Scientist: How does a nanobody grip a mostly helical surface where aromatic rings and leucines lie among charges of both signs? The target is a putative 2-succinyl-6-hydroxy-2,4-cyclohexadiene-1-carboxylate synthase from Eubacteriales.

Its sequence is: MFITIDNIRYAVVTRGTGPPMLCLHGFAENFSTWDFIHLEHCQMVLVDLIGHGHSDKPESLAPYRVSAIIGQLHKLMQLLGHQKYALMGYSMGGRLALAYTLAYPQEITRLVLESSSYGECDTQNRARRRNHDVWLAKAILVNGIEWFNGYWSGLDLFTSQQNLPHNIRDKISERRLLNLPHALANTLLGNGQGNFPCLQEQITHLSVPVLYINGEYDDKYRNIGAEFAQLNPGIRRETIRDAGHNNHIEKPHLFNEVVNNWLLY

The starting nanobody is: QVQLQESGGGLVQPGGSLRLSCAASGFTLGNYFMSWVRQAPGEGREWVSSIGPFDGEGYYADSVKGRFTIARDNVKNTLYLLMDSLKSDDTAVYYCAREDYMNDLDSWGQGTQVTVSS

The predicted pose of the binder on its target:
């Protein structure tokens, strides 16, 4: 279905029955990233984020900022009639899910973070990340989406995906190729890693139950998961064996088990 | 295989200049976001400067802006750091690194020592 919020048209699909869970995909993905995930006693609310999938891709930068995105998603959930719900986010979607939960903690029953960060808190490293966001945005605009698909798939973070069946790898690639360069560029400039606030202090006070998931081969995000738990000992950690950065595609059965068990608490 | 080898370090007096070089093999340096990072004794690694592919735009940490210049030679597949107006605080081992957008700095050389003392 399509839902318009503040003149931005969002593609939304619901799957399953039970308490709702809003699911946020990663950069250059769309809600089909969740195709292998089937949660018991949960209605998954799958959204194409702004600039992605079948959702609108405005030319202006302002609607791609973190505060604008989470405000629009909040209005979307209100229009769907959801007052209390779980939230799950992968990578970029996880950063947005964390910011969302901190903005609307009264509405979030549980938070699932897959391979996600809380922002870069060192000022010089955040500036370096912002320069990377600017560079990659420019590179996508100049070189186009086929170049981006090659560049992105070649990152060391995704090395474990070489072991996936060819039809799954083709699906991942086809999903990326559907993106528009200007929309990916605006996403990076609006809410890329260097344009995301440091939320470290807010995590120490977070009362919402949190599950952090990382893949066994994803050393960076395993270490970030440990940082989350050090900041807030109530945060539950799970590592998916034989998985890299994208656990829900690489090991969907183990990911399903972990999230289903978490939702039963 | 990705390899990076730094050279050009040494002992220099305050106010002096050095040029560091980083020879790259196993990849085309001009296609990547490349960085200089330094580590003083007993401290963590500090980002110094980066250069992007294609346009060659340089980026600098506040501590070195106006004094250091990053450059590359795509024919020699070599990255440079031109350091002017050196201070004692610039004493460190300098590493050349290739950046992976998701994993920060994913490949390193062995480093080259820069010592600034009178």
């Amino acid at each position: 279905m399509f839902i318009t919020i503040d003149n931005i048209r969002y593609a939304v699909v619901t799957r399953g029955t039970g308490p709702p869970m809003l699911c946020l995909h990663g950069f250059a993905e769309n809600f089909s990233t969740w195709d292998f995930i089937h949660l018991e006693h949960c209605q998954m609310v799958l959204v194409d984020l702004i600039g992605h999938g079948h959702s609108d891709k405005p030319e202006s930068l302002a609607p791609y900022r973190v505060s604008a995105i989470i405000g629009q998603l909040h209005k979307l959930m209100q229009l769907l009639g959801h007052q209390k719900y779980a939230l799950m986010g992968y990578s970029m979607g996880g950063r947005l899910a964390l910011a969302y939960t901190l903005a609307y903690p009264q509405e979030i029953t549980r938070l699932v973070l897959e391979s996600s960060s809380y922002g870069e808190c060192d000022t010089q490293n955040r500036a370096r990340r912002r320069n990377h966001d600017v560079w990659l945005a420019k590179a996508i605009l100049v070189n186009g989406i086929e170049w981006f698909n090659g560049y992105w798939s070649g990152l060391d973070l995704f090395t474990s995906q070489q072991n996936l069946p060819h039809n799954i790898r083709d699906k991942i690639s086809e999903r990326r190729l559907l993106n528009l360069p200007h929309a990916l560029a605006n996403t990076l400039l609006g809410n890329g890693q260097g344009n995301f606030p440091c939320l470290q202090e807010q995590i120490t006070h977070l009362s919402v139950p949190v599950l952090y998931i990382n893949g066994e081969y994803d050393d960076k995000y395993r270490n970030i998961g440990a940082e989350f738990a050090q900041l807030n000992p109530g945060i539950r950690r799970e590592t998916i064996r034989d998985a890299g950065h994208n656990n829900h595609i690489e090991k969907p059965h183990l990911f399903n088990e972990v999230v289903n068990n978490w939702l039963l608490y | 295989q990705v390899q990076l080898q730094e050279s050009g370090g040494g002992l220099v007096q305050p106010g002096g200049s050095l040029r560091l070089s980083c020879a790259a093999s196993g990849f085309t340096l001009g296609n990547y976001f490349m960085s200089w990072v330094r580590q003083a004794p007993g401290e963590g690694r500090e980002w110094v400067s980066s250069i992007g592919p294609f346009d060659g735009e340089g980026y600098y940490a506040d501590s070195v802006k106006g004094r250091f210049t990053i450059a590359r030679d795509n024919v020699k597949n070599t990255l440079y750091l031109l350091m002017d107006s050196l201070k004692s605080d610039d004493t460190a081992v300098y590493y050349c690194a290739r950046e992976d957008y998701m994993n920060d700095l994913d490949s390193w050389g062995q480093g080259t020592q820069v010592t600034v003392s009178s």

Colleague: It has to cover the greasy patches without leaving buried charges unpaired. All structures here, and all verdicts on binding, are computed rather than measured. Each step mutates the template, meaning the best design so far. Numbering runs sequentially along each chain, not by an antibody scheme, and every residue we discuss above 118 is the target's, while the rest are the binder's.

Scientist: What does Tyr101→Arg do in CDR3?

Colleague: It is expected to reduce affinity sharply. Tyr101 lies against the target's His132, Asp133, Leu136 and Trp152, and hydrogen-bonds to Asp133 and, through its backbone, Arg129. The variant has no reliable pose, so I can only infer that a long cation suits this partly hydrophobic pocket poorly.

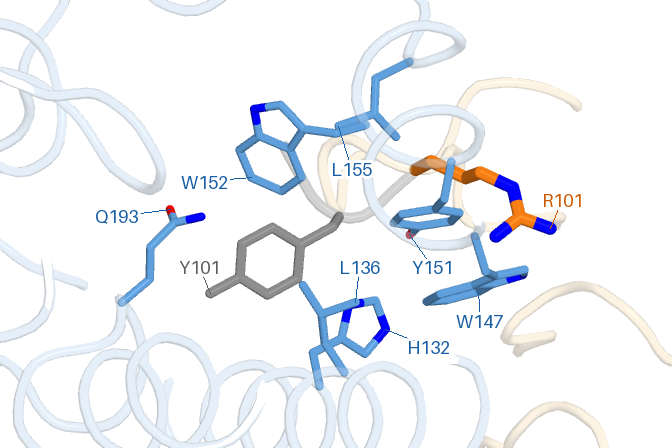
Tyr101→Arg is overlaid on the earlier pose, with the old side chain gray, the new one orange, and target residues including His132, Leu136 and Trp152 blue. Each close-up shows one of several predicted models, with close polar atoms joined by dashes; the text goes by what most predictions agree on, which may be fewer bonds.

Scientist: And Glu99→His, in the same loop?

Colleague: That underperforms badly in silico. Glu99 forms a salt bridge with the target's Arg128 and both touches and hydrogen-bonds to His132. No dependable complex emerges, but a mostly neutral histidine presumably cannot replace that charge pair.

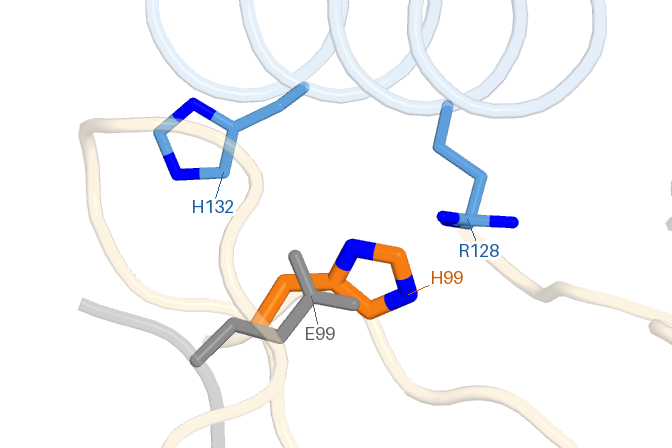
Glu99→His is shown with the target's Arg128 and His132.

Scientist: What about Tyr59→Leu + Glu99→Asp?

Colleague: The pair is expected to reduce affinity. In the template, CDR2's Tyr59 rests on the target's Asn131. Leucine removes that ring, and aspartate keeps the charge at 99 with less reach. Either could matter, and the new contacts are uncertain.

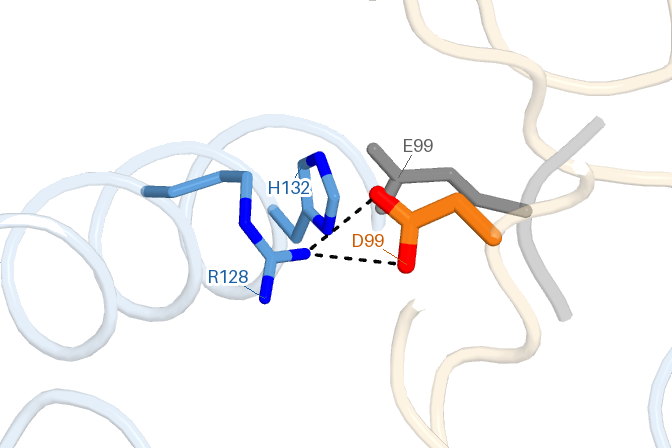
Glu99→Asp appears beside the target's Arg128 and His132.

Scientist: How does Phe54→His + Tyr101→Val fare?

Colleague: In silico, it underperforms by a wide margin. Phe54 in CDR2 only grazes the target's Trp135, so a branched valine in Tyr101's pocket seems the likelier cause. Without separate mutations or a trustworthy pose, that remains a guess.

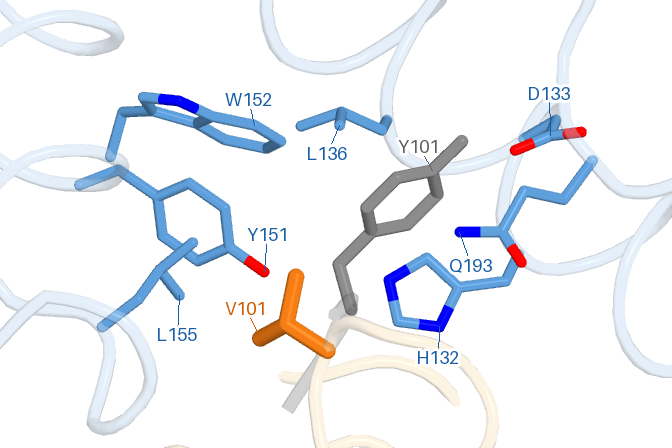
Tyr101→Val is drawn among target residues including His132, Asp133 and Trp152.

Scientist: What happens with Phe33→Tyr in CDR1?

Colleague: It underperforms in silico. Phe33 sits against the target's His132 and Trp135. The variant cannot be placed with confidence, but the only addition is a hydroxyl, which may be hard to accommodate by those rings.

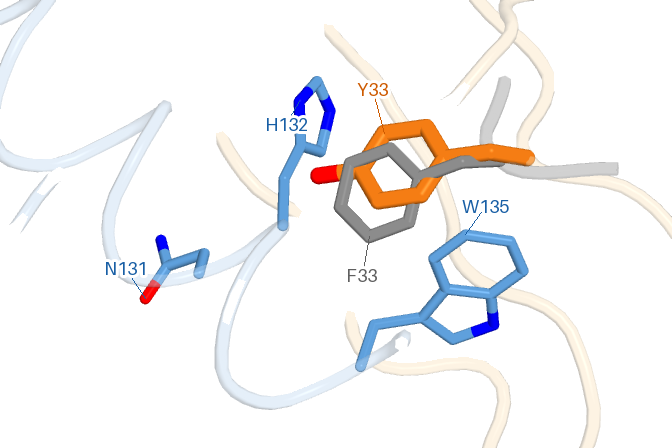
Phe33→Tyr is shown near the target's Asn131, His132 and Trp135.

Scientist: And Tyr101→Ser?

Colleague: Predicted affinity is about unchanged, and the starting design remains the template. Serine gives up tyrosine's contacts and touches the target's Leu155 as the pose shifts. The binder's Trp47 gains a backbone hydrogen bond with Gln124, Phe54 meets Tyr151, and Met102 leans on Lys220. Asp100 loses its hydrogen bond to the target's Asp156, but both it and Asp106 escape that like charge. The rearrangement may compensate for the missing ring.

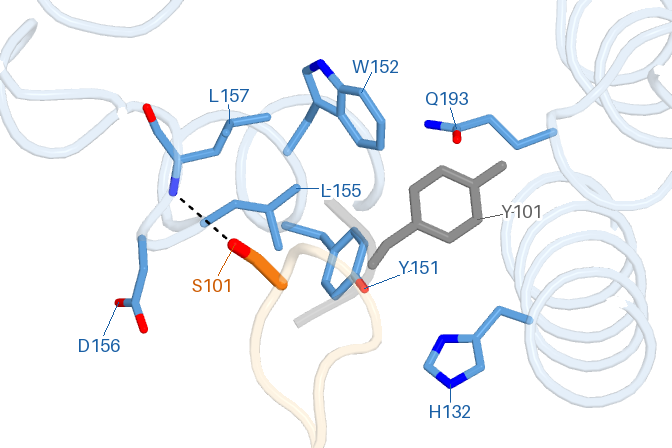
Tyr101→Ser appears with target residues including His132, Trp152 and Leu155.

Scientist: What comes of Phe33→Trp + Asp104→Gly + Leu105→Phe?

Colleague: This step is expected to enhance affinity and becomes the template. Trp33 keeps the contacts with His132 and Trp135 using a larger ring. In CDR3, Phe105 lies against the target's Arg128, which leucine hardly reaches. Gly104 surrenders salt bridges to Arg129 and Lys220 and only brushes Arg129. Added aromatic surface may outweigh that loss, though no single mutation can take the credit.

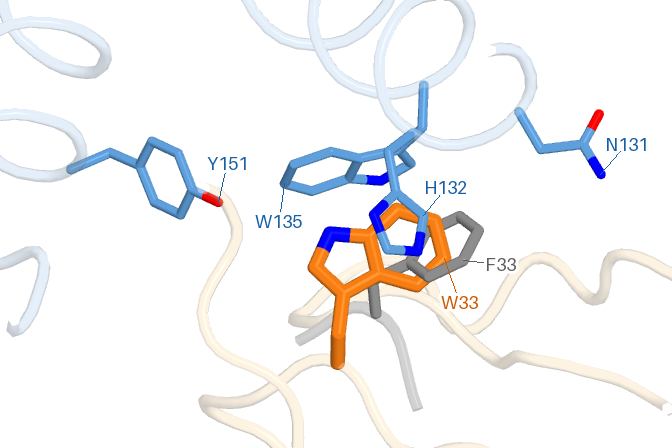
Phe33→Trp is drawn with the target's Asn131, His132, Trp135 and Tyr151.

Scientist: From there, what about Trp33→Met + Met102→Ser + Asp106→Lys?

Colleague: It underperforms in silico. Met33 still touches His132 and Trp135. Ser102 keeps Leu157 and the backbone hydrogen bond to Lys220, but loses the target's Trp152. Lys106 replaces repulsion from Asp156 with a salt bridge, while the binder's Arg98 loses its own bridge there and Asp100 gains contact with Leu155. Trading one bridge for another probably cannot repay the thinner packing at 33 and 102.

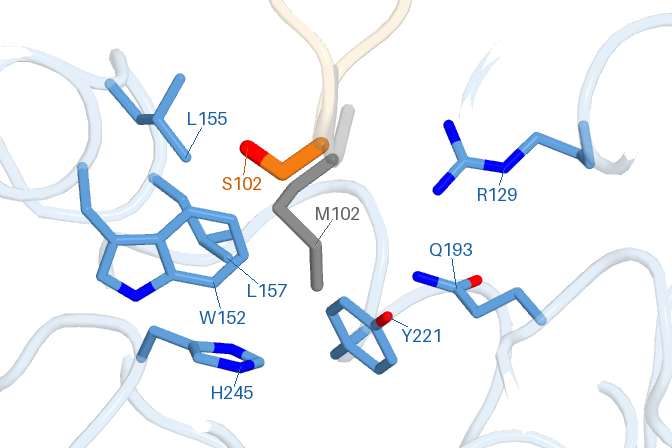
Met102→Ser is shown among target residues including Trp152, Leu155 and Leu157.

Scientist: And Phe54→Ile + Tyr59→Gly + Glu99→Asp?

Colleague: Together they are expected to reduce affinity. Ile54 preserves the template's contact with Trp147, but Gly59 all but abandons Asn131 and loses Trp135. Asp99 holds the Arg128 bridge and His132 hydrogen bond, yet lacks glutamate's bridge to Arg129 and its packing against His132. The binder's Trp47 picks up Ala127, while Arg98 loses Asp156. The shorter side chains seem to cover this helix less well.

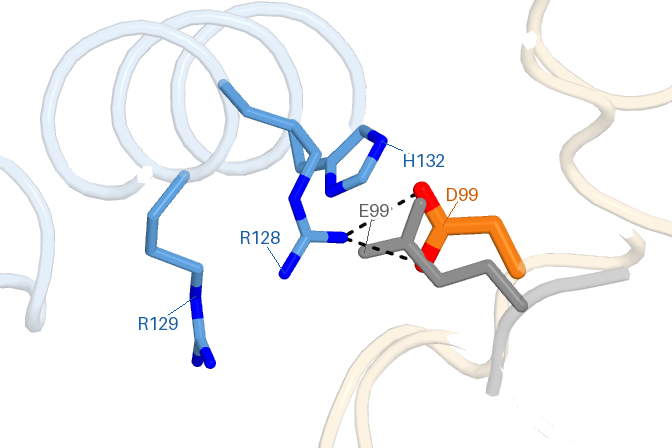
Glu99→Asp appears with the target's Arg128, Arg129 and His132.

Scientist: What does Glu99→Asp + Tyr101→Pro + Met102→Leu give?

Colleague: A design that underperforms severely in silico. It alters three residues that together engage the target from Arg128 and His132 across to Trp152 and Lys220. Proline also restricts the backbone and might distort CDR3, but there is no credible pose to check.

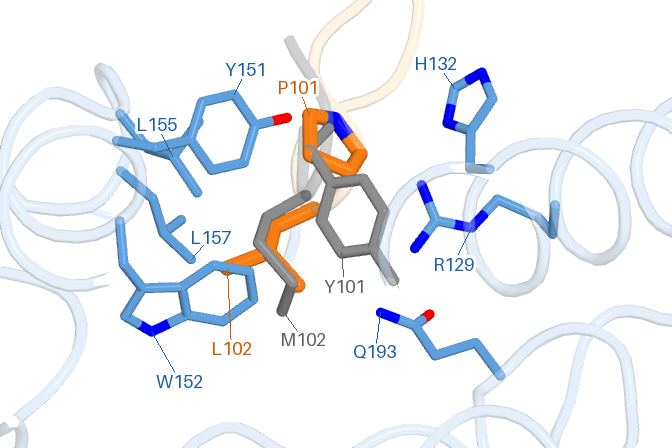
Tyr101→Pro + Met102→Leu is drawn with target residues including Arg129, His132 and Trp152.

Scientist: How about Tyr59→Val + Arg98→Lys + Asn103→Phe?

Colleague: That combination is expected to reduce affinity. Val59 retains Asn131 but loses Trp135. In CDR3, Lys98 preserves the bridge to Asp156, and Phe103 rests on Lys220, which asparagine only skims. Losing the ring at 59 is a plausible cause, though not an isolated one.

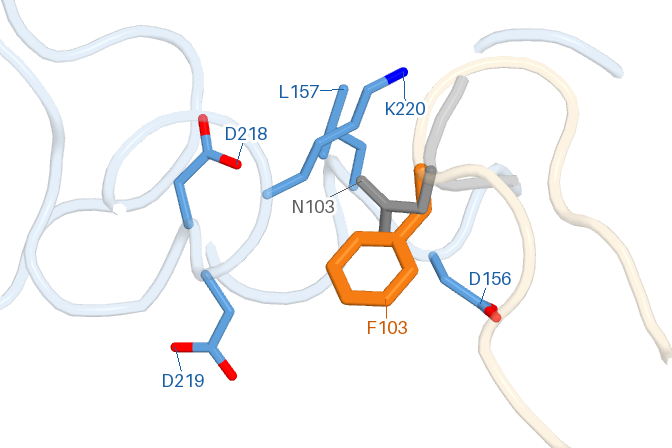
Asn103→Phe is shown near target residues including Asp156, Leu157 and Lys220.

Scientist: What happens with Gly52→Ala + Asn103→Gln?

Colleague: It outperforms the template by a large margin in silico and replaces it. Ala52 in CDR2 sets a methyl group against the target's Trp135, where glycine scarcely makes contact. Gln103 turns a glancing approach to Leu157 into packing. Both appear to fill small gaps, and their shares cannot be separated.

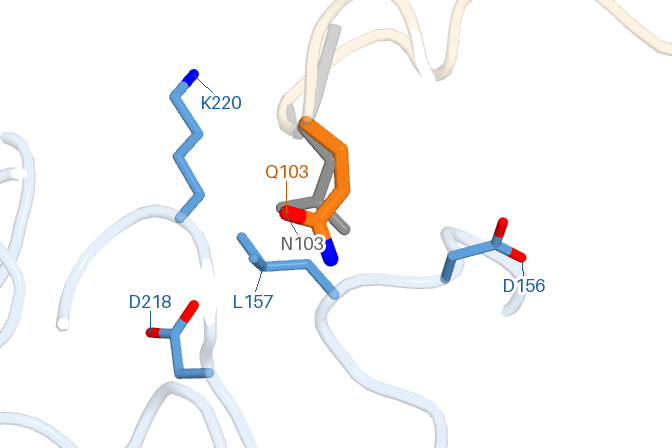
Asn103→Gln appears with the target's Asp156, Leu157, Asp218 and Lys220.

Scientist: And Tyr101→Lys + Met102→Tyr?

Colleague: In silico, this one underperforms. Lys101 keeps only the backbone hydrogen bond to Arg129, losing His132, Asp133, Leu136, Trp152 and Leu155. Tyr102 adds packing against Lys220 and Tyr221 but also leaves Trp152. Elsewhere, Glu99 stops packing against Arg128, Gln103 leaves Leu157, and Asp100 loses its hydrogen bond to Asp156. Uncovering Trp152 from both positions may contribute.

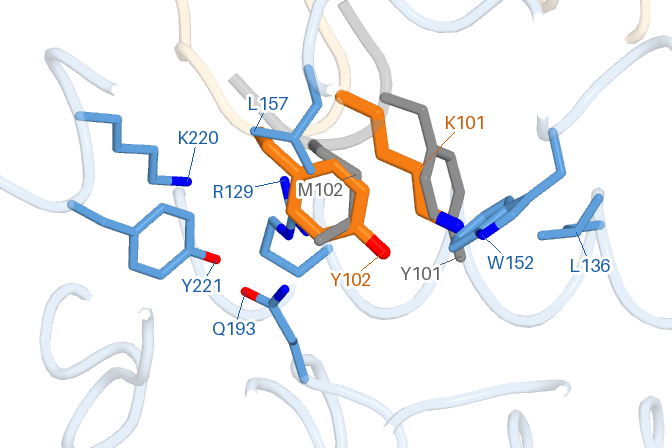
Tyr101→Lys + Met102→Tyr is drawn with target residues including Trp152, Lys220 and Tyr221.

Scientist: What does Asp100→Gln do in CDR3?

Colleague: It is expected to enhance affinity and is carried forward. Glutamine keeps the hydrogen bond to the backbone of the target's Asp156, removes the like charge beside it, and adds contact with Leu155. Trp33 gains Asn131, although Glu99 loses packing against Arg128 and Tyr101 its backbone bond to Arg129. Relief of repulsion is a likely explanation.

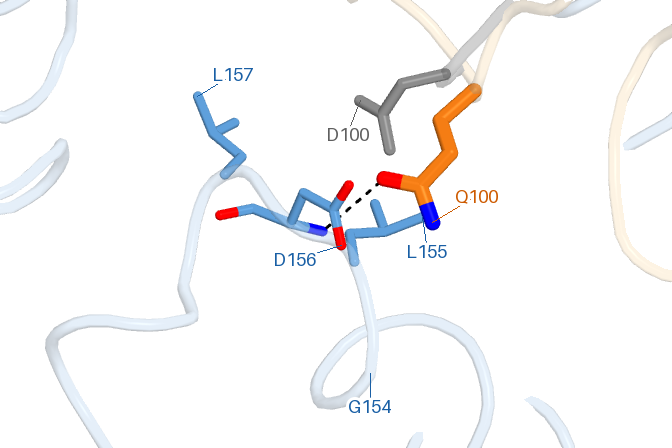
Asp100→Gln is shown with the target's Gly154, Leu155, Asp156 and Leu157.

Scientist: Which design comes out best overall?

Colleague: The one carrying Phe33→Trp + Gly52→Ala + Asp100→Gln + Asn103→Gln + Asp104→Gly + Leu105→Phe. It far outperforms the start in silico, with a confidently predicted interface.

Its sequence is: QVQLQESGGGLVQPGGSLRLSCAASGFTLGNYWMSWVRQAPGEGREWVSSIAPFDGEGYYADSVKGRFTIARDNVKNTLYLLMDSLKSDDTAVYYCAREQYMQGFDSWGQGTQVTVSS

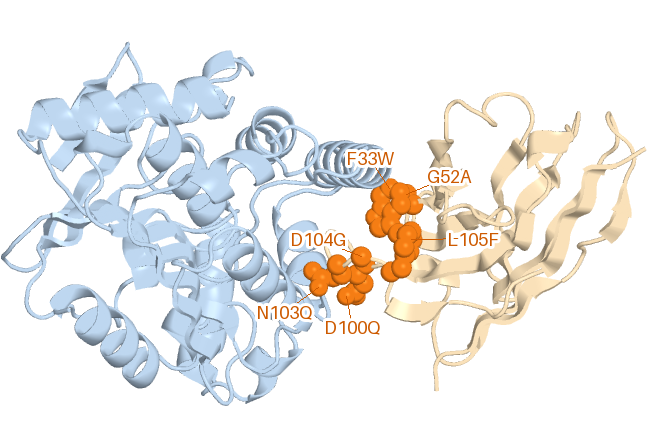
The final complex shows the target in pale blue and the binder in pale orange, with side chains that differ from the start as orange spheres.

Scientist: So what does this target want from a binder?

Colleague: The predictions favor close, largely nonpolar cover for the target's Asn131, His132 and Trp135, supplied by Trp33, Ala52, Pro53, Phe54 and Tyr59. At the target's Arg128 they favor a long acid, Glu99, with the rings of Trp47 and Phe105 alongside. Tyr101 fills the pocket by Trp152, although serine does about as well in a shifted pose, and Met102 supplies packing and backbone hydrogen bonds. Neutral glutamines at 100 and 103 suit the target's loop from Leu155 to Leu157.

They disfavor aspartate at 100, histidine at 99, tyrosine at 33 and arginine at 101. Shrinking Tyr59, shortening Glu99, replacing Met102, or putting valine, proline or lysine at 101 also looks unfavorable, but that evidence comes only from combined mutations.